The target is a lytic transglycosylase domain-containing protein from Enterobacterales.

Target sequence: MMFKTLVTAFLITSAISSTSYAAKQNCASDAEAEYSVPVGLLSVMSAQEVSRPKDTFYGPMRLYKGVIPFAASGIGATENEIKTNPCQNYRGAAWLLMNKFGGKDTKDIFTAVNVYYYGTHKKEFGPVTINIRKLYQGFR

Starting binder sequence: QRFDRDEFRRFMERVVEPIEELLEELGDPELQDILDFAYFVFGTLEEMSDSNLADLIEDLADMIEDYNDPSLDDIARDLRSFARLIRREL

Structure prediction before any mutation:
Amino acid sequence: MMFKTLVTAFLITSAISSTSYAAKQNCASDAEAEYSVPVGLLSVMSAQEVSRPKDTFYGPMRLYKGVIPFAASGIGATENEIKTNPCQNYRGAAWLLMNKFGGKDTKDIFTAVNVYYYGTHKKEFGPVTINIRKLYQGFR
Amino acid sequence: QRFDRDEFRRFMERVVEPIEELLEELGDPELQDILDFAYFVFGTLEEMSDSNLADLIEDLADMIEDYNDPSLDDIARDLRSFARLIRREL
Repeated sequence: MMFKTLVTAFLITSAISSTSYAAKQNCASDAEAEYSVPVGLLSVMSAQEVSRPKDTFYGPMRLYKGVIPFAASGIGATENEIKTNPCQNYRGAAWLLMNKFGGKDTKDIFTAVNVYYYGTHKKEFGPVTINIRKLYQGFR
Repeated sequence: QRFDRDEFRRFMERVVEPIEELLEELGDPELQDILDFAYFVFGTLEEMSDSNLADLIEDLADMIEDYNDPSLDDIARDLRSFARLIRREL
């Protein structure tokens, strides 16, 4: 009797996922709007096939574990949410790009994109940055 | 013999050239991935905690060793030596 009630409750829990992030996905666009990232830039960045160590970089935006605490503080989320929730990952990436990597203070947003992928001491644009700029400028 | 971040920075400045040359010769996408991560390690080494830097160095050495090209063996060995120096001081 009780075991069948628990199975029923489990099936009801499955219905809670009626609106998944994937099913109504605009996380990149919402994050761009929230943190004033140029329209379409996070989507272009997310689409890059940049292979990074999986235990060190997290989510669709491949956030480095060392900056996740700053993102968590910046957007008001937990570190685990940023690592595991795609929309929080996009929000964390947007906040980092604009507030930690200099996006709001630069006339050239791709300088901040270069910091995102290569850190502050690689002054020359790396291949990922160059490709993103090419795709983004071709997009708009 | 302590971990010297300036010595490691100079080492990383030298590391990218052999990888770039091999990539130019072979055109292997896996070498591009290694090179991009080497650029990240170089670009962030001044700002990372010693523990985080050791993790990044070991990750780069792992990628190079998994690629398994003899011309990169000395680089991987030296990377692991730097990581060991860092961890000894933690």

All structures and binding effects described here are computed predictions, not measurements, and they may be mistaken.

## Variant 1: position 40

The first change was F to A at position 40, in the binder's second helix, where the ring lay among the target's R52, F57, Y64 and Y118. The variant was predicted to bind far more weakly than the starting design, which remained the baseline. No reliable binding pose emerged. Alanine's methyl group probably left this largely aromatic pocket empty.

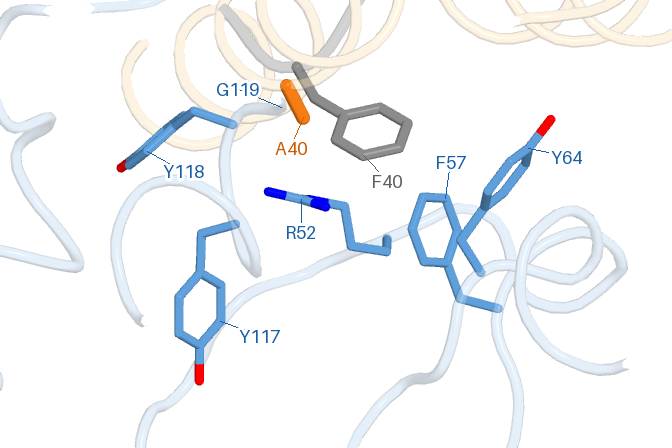
F to A at position 40, overlaid on the baseline pose, with the old side chain in gray, the new one in orange, and target residues including R52, F57, Y64 and Y118 in blue. Here and below, any dashes link polar atoms that lie close in one sampled model; a bond that most other predictions lack is treated as absent in the text.

## Variant 2: positions 39 and 55

This variant combined Y to W at position 39 with D to L at position 55, in the third helix. Y39 had touched the target's Y118, K122 and P127, while D55 formed a salt bridge with its K65. The pair was computed to be unfavorable and was dropped.

W39 traded P127 for H121, and L55 still touched K65 but could not pair with its charge. Binder E47 gained a salt bridge to target K100, while hydrogen bonds from binder D36 and G43 disappeared. Either the bulkier ring or the missing charge could have been responsible.

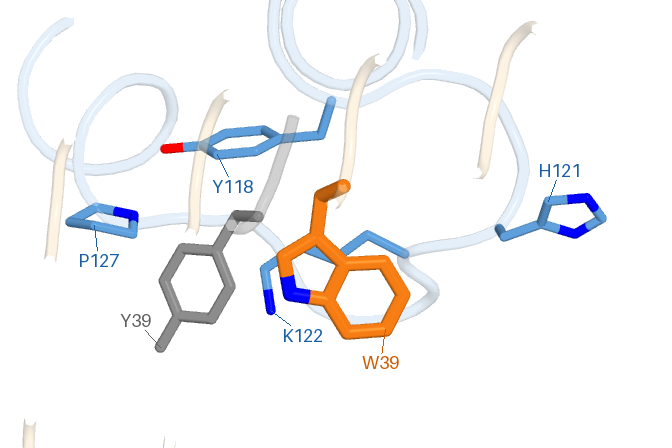
Y to W at position 39, with target residues Y118, H121, K122 and P127.

## Variant 3: positions 33 and 46

Next came D to L at position 33 and E to N at position 46. These second-helix residues had rested against the target's S51 and H121, respectively. Together, the changes were expected to reduce affinity sharply, and the complex could not be modelled with confidence. Each removed a negative charge beside a polar target residue, but their effects could not be separated.

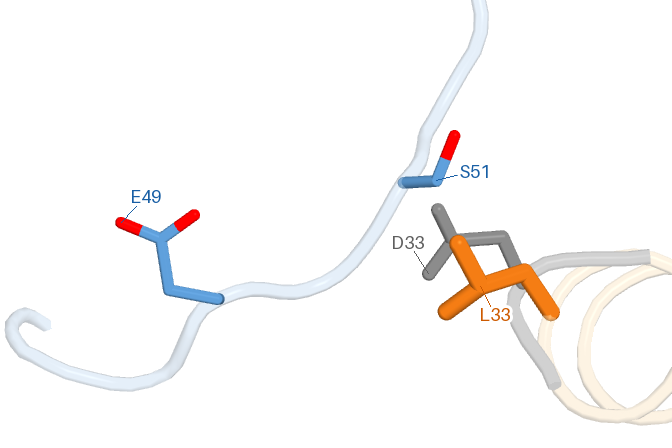
D to L at position 33, with target residues E49 and S51.

## Variant 4: position 33

A single change, D to E at position 33, lengthened the side chain beside target S51 while keeping its charge. It was computed to be strongly unfavorable, leaving no dependable pose. Charge alone was evidently insufficient. Aspartate's short reach may suit this spot, though its modest contact did not explain so large an effect.

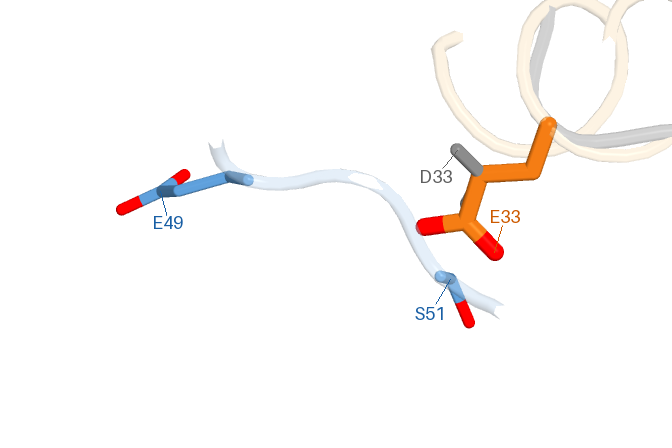
D to E at position 33, overlaid on the baseline pose, with target residues E49 and S51.

## Variant 5: positions 37 and 47

Here the changes were F to M at position 37 and E to L at position 47, both in the second helix. F37 had leaned on the target's R52, P53 and F57, and E47 had hydrogen-bonded to its T120. Binding was predicted to be much weaker, with the binder's placement uncertain. Losing the flat ring, the hydrogen bond or both might account for that.

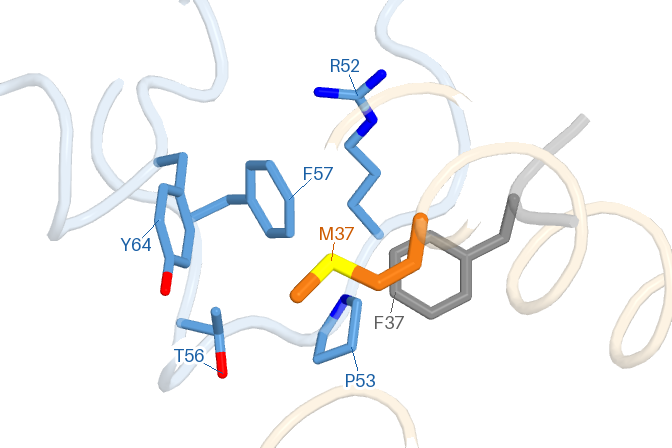
F to M at position 37, with target residues R52, P53, T56, F57 and Y64.

## Variant 6: positions 47 and 52

E to H at position 47 was paired with N to Q at position 52. Binder E47 had bonded to target T120, while N52, in the third helix, only grazed the target's Y64, K65 and G66. A large drop in affinity was expected, and no convincing complex formed in the prediction. A rigid ring at 47 or a longer amide at 52 may have fitted poorly.

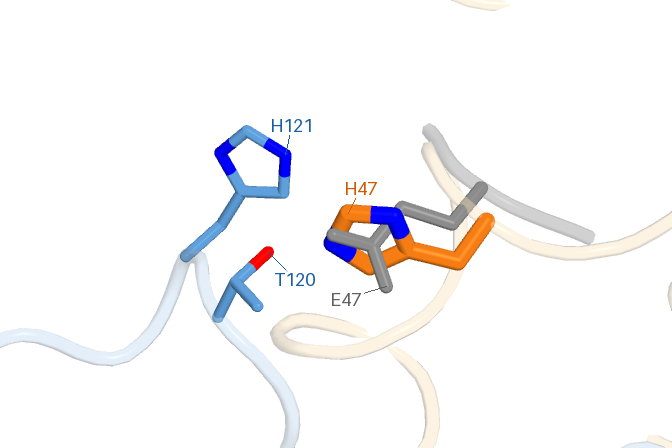
E to H at position 47, overlaid on the baseline pose, with target residues T120 and H121.

## Variant 7: positions 39 and 56

This variant made Y to F at position 39, beside the target's Y118, K122 and P127, and L to H at position 56, where the third helix met target Y64. The combination was computed to be highly unfavorable and gave no trustworthy pose. Putting a polar ring in place of a greasy contact was a plausible cause, although the lost tyrosine hydroxyl could also have mattered.

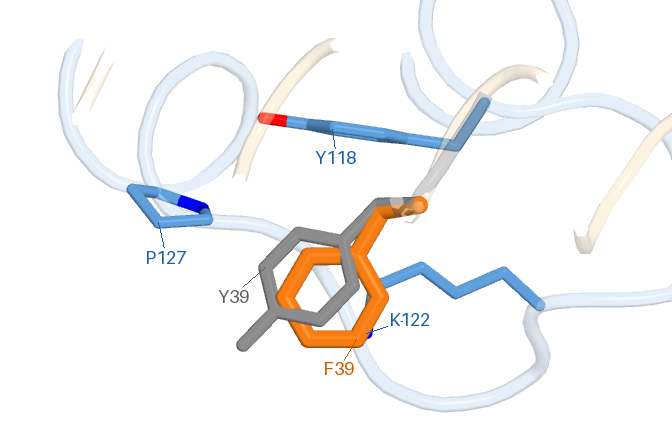
Y to F at position 39, overlaid on the baseline pose, with target residues Y118, K122 and P127.

## Variant 8: positions 33 and 40

D to E at position 33 returned, now with F to L at position 40. The original residues had touched target S51 and the pocket of R52, F57, Y64 and Y118, respectively. The variant was predicted to bind far more weakly, again without a settled pose. Since E33 had been enough to do this alone, the result said little about leucine at 40.

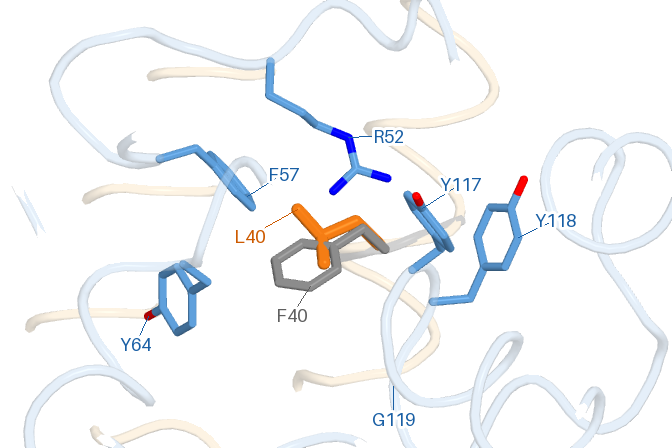
F to L at position 40, overlaid on the baseline pose, with target residues including R52, F57, Y64 and Y118.

## Variant 9: position 48

The change M to L at position 48 fell in the loop between the binder's second and third helices, where methionine touched target Y64. It was expected to enhance affinity greatly, and this variant became the baseline.

L48 met the same tyrosine, so no new partner explained the gain. Leucine is branched and less flexible than methionine, and it may have fitted the ring more snugly or steadied the loop.

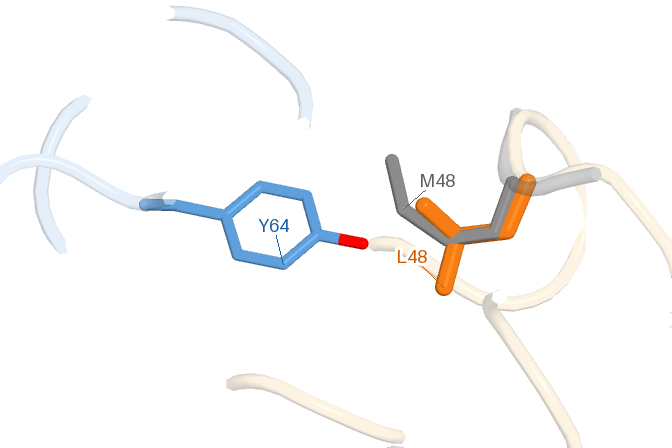
M to L at position 48, with target residue Y64.

## Variant 10: position 29

P to K at position 29 replaced a residue early in the second helix that had no lasting contact with the target. The variant was predicted to bind more tightly, so K29 joined L48 in the baseline.

The lysine reached target E49 and hydrogen-bonded to its backbone, while binder D33 gained a hydrogen bond to the backbone of target S51. A long, positive side chain probably helped secure this end of the helix near an acidic residue.

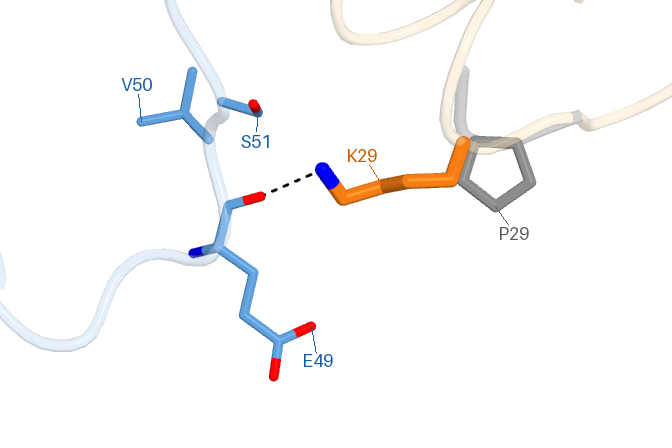
P to K at position 29, with target residues E49, V50 and S51.

## Variant 11: positions 37 and 55

F to A at position 37 came with D to G at position 55. In the baseline, F37 touched the target's P53 and F57, and D55 paired with its K65. The changes were computed to be very unfavorable, and the binding arrangement became uncertain. They removed both a hydrophobic contact and a salt bridge, and glycine may also have loosened the third helix.

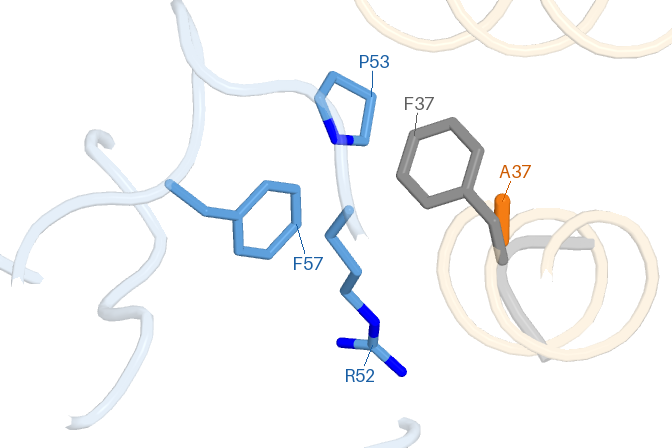
F to A at position 37, overlaid on the baseline pose, with target residues R52, P53 and F57.

## Variant 12: position 40

F to Y at position 40 added a hydroxyl to the ring that sat against the target's R52, F57 and Y64. This was expected to reduce affinity, and the baseline kept phenylalanine.

Y40 retained those neighbors and also reached target Y117 and Y118, so broader contact did not mean tighter predicted binding. The hydroxyl may have been partly buried without a good hydrogen-bond partner in this setting.

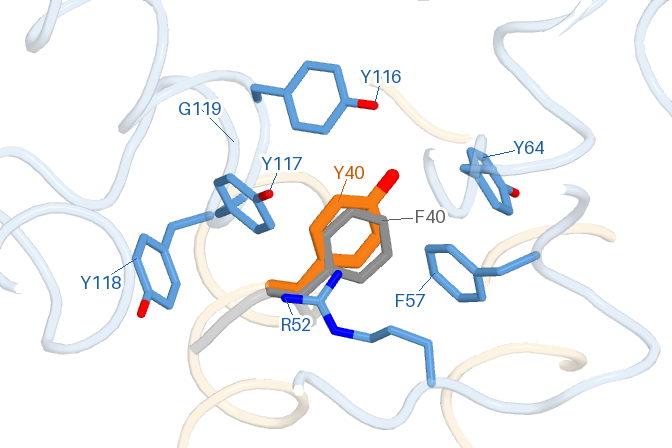
F to Y at position 40, with target residues including R52, F57, Y64, Y117 and Y118.

## Variant 13: position 44

The change T to H at position 44 involved a second-helix residue that only brushed the target's Y118 and G119. Much weaker binding was predicted, and no credible pose was found. There may have been too little room for a ring so close to the target's backbone.

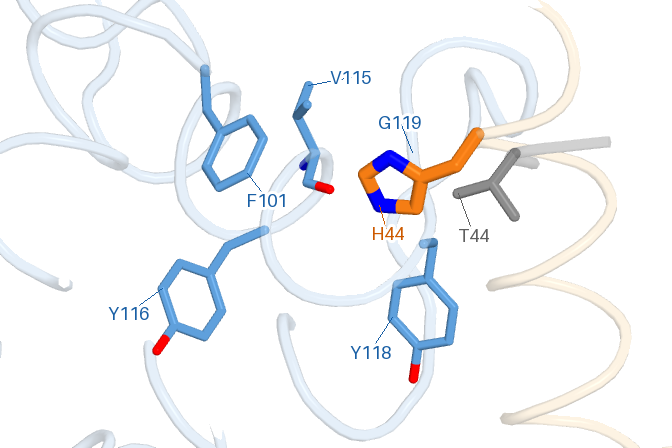
T to H at position 44, with target residues including F101, Y116, Y118 and G119.

## Variant 14: positions 40 and 47

F to Y at position 40 was tried again, alongside E to M at position 47. F40 had touched the target's R52, F57 and Y64, and E47 had rested on and hydrogen-bonded to its T120. The pair was computed to be favorable, and both changes entered the baseline.

Y40 kept the same neighbors, while M47 left T120 for the target's V67, F70, K100 and F101, a largely hydrophobic patch suited to a flexible, nonpolar chain. Binder Q32, F42 and L48 gained contacts with target P127, H121 and G66, respectively, although hydrogen bonds from binder K29, D33 and D36 were lost. Because Y40 alone had been unfavorable in the prediction, methionine probably drove the gain, either itself or in cooperation with the tyrosine.

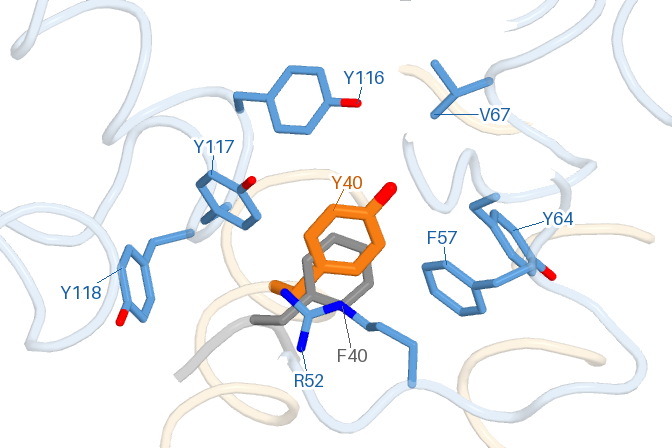
F to Y at position 40, with target residues including R52, F57, Y64 and V67.

## Variant 15: position 36

D to G at position 36 removed a second-helix side chain that lay against target Y118. The variant was predicted to bind more weakly and was set aside. G36 made only faint contact with the target's R52, Y117 and Y118. Lost surface contact and a more flexible helix were both plausible reasons.

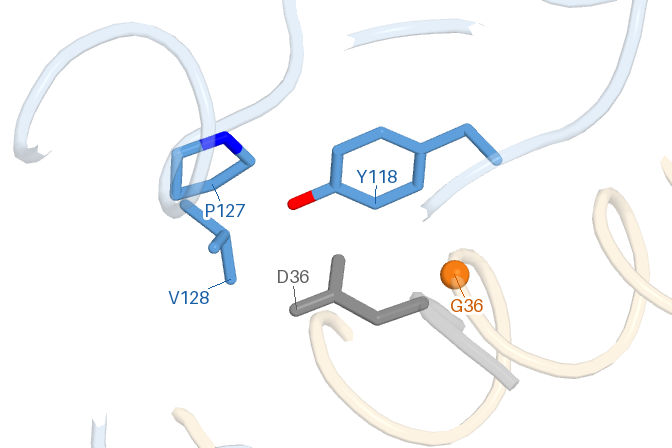
D to G at position 36, with target residues Y118, P127 and V128.

## Variant 16: position 59

D to L at position 59 altered a third-helix residue that touched target P53 and hydrogen-bonded to target T56. The change was expected to reduce affinity and was not kept. L59 still touched both residues, but its side chain could not accept a hydrogen bond, which probably outweighed any hydrophobic benefit.

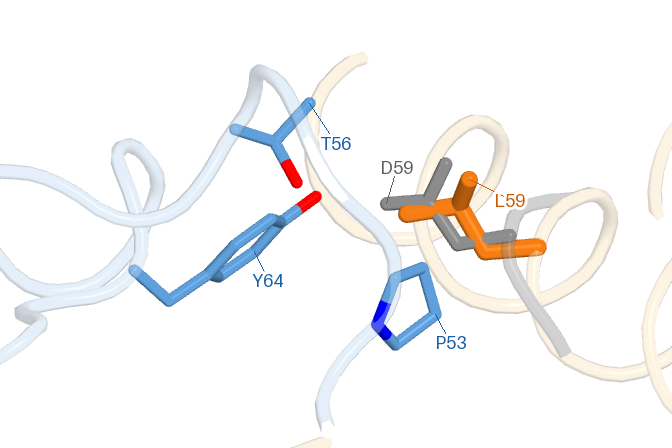
D to L at position 59, with target residues P53, T56 and Y64.

## The resulting design

The best design overall was variant 14, carrying P to K at position 29, F to Y at position 40, E to M at position 47 and M to L at position 48. It was predicted to bind far more tightly than the starting design, with a confidently modelled interface.

Final binder sequence: QRFDRDEFRRFMERVVEPIEELLEELGDKELQDILDFAYYVFGTLEMLSDSNLADLIEDLADMIEDYNDPSLDDIARDLRSFARLIRREL

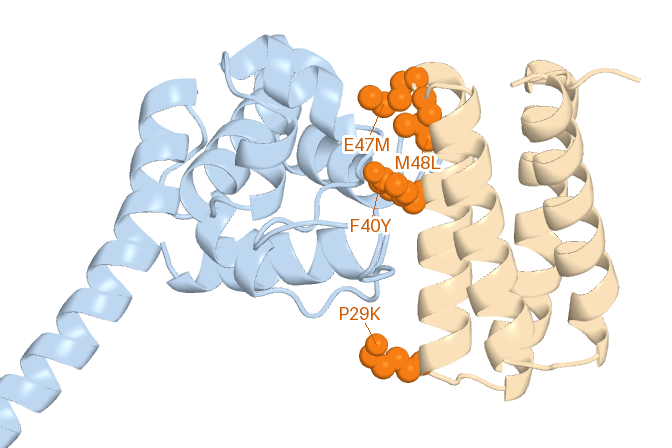
The whole final complex, with the target in pale blue, the binder in pale orange and side chains that differ from the start as orange spheres.

## What this target wants

The predictions favored a hydrophobic center. That meant an aromatic ring at binder position 40 against the target's R52, F57 and Y64, leucine at 48 against Y64, and methionine at 47 reaching toward V67, F70 and F101. Tyrosine at 40 was favored only in company with M47. Binder F37, Y39 and L56 also carried the interface and looked worth keeping, although they were only changed in pairs.

Around that center, the predictions favored short acidic side chains: binder D33 by target S51, D36 by Y118, D59 bonded to T56 and, less certainly, D55 paired with K65. Lysine was preferred to proline at 29, though its hydrogen bond did not persist in the final model. The changes to avoid were alanine at 40, glutamate at 33, glycine at 36, histidine at 44 and leucine at 59, each computed to be unfavorable on its own.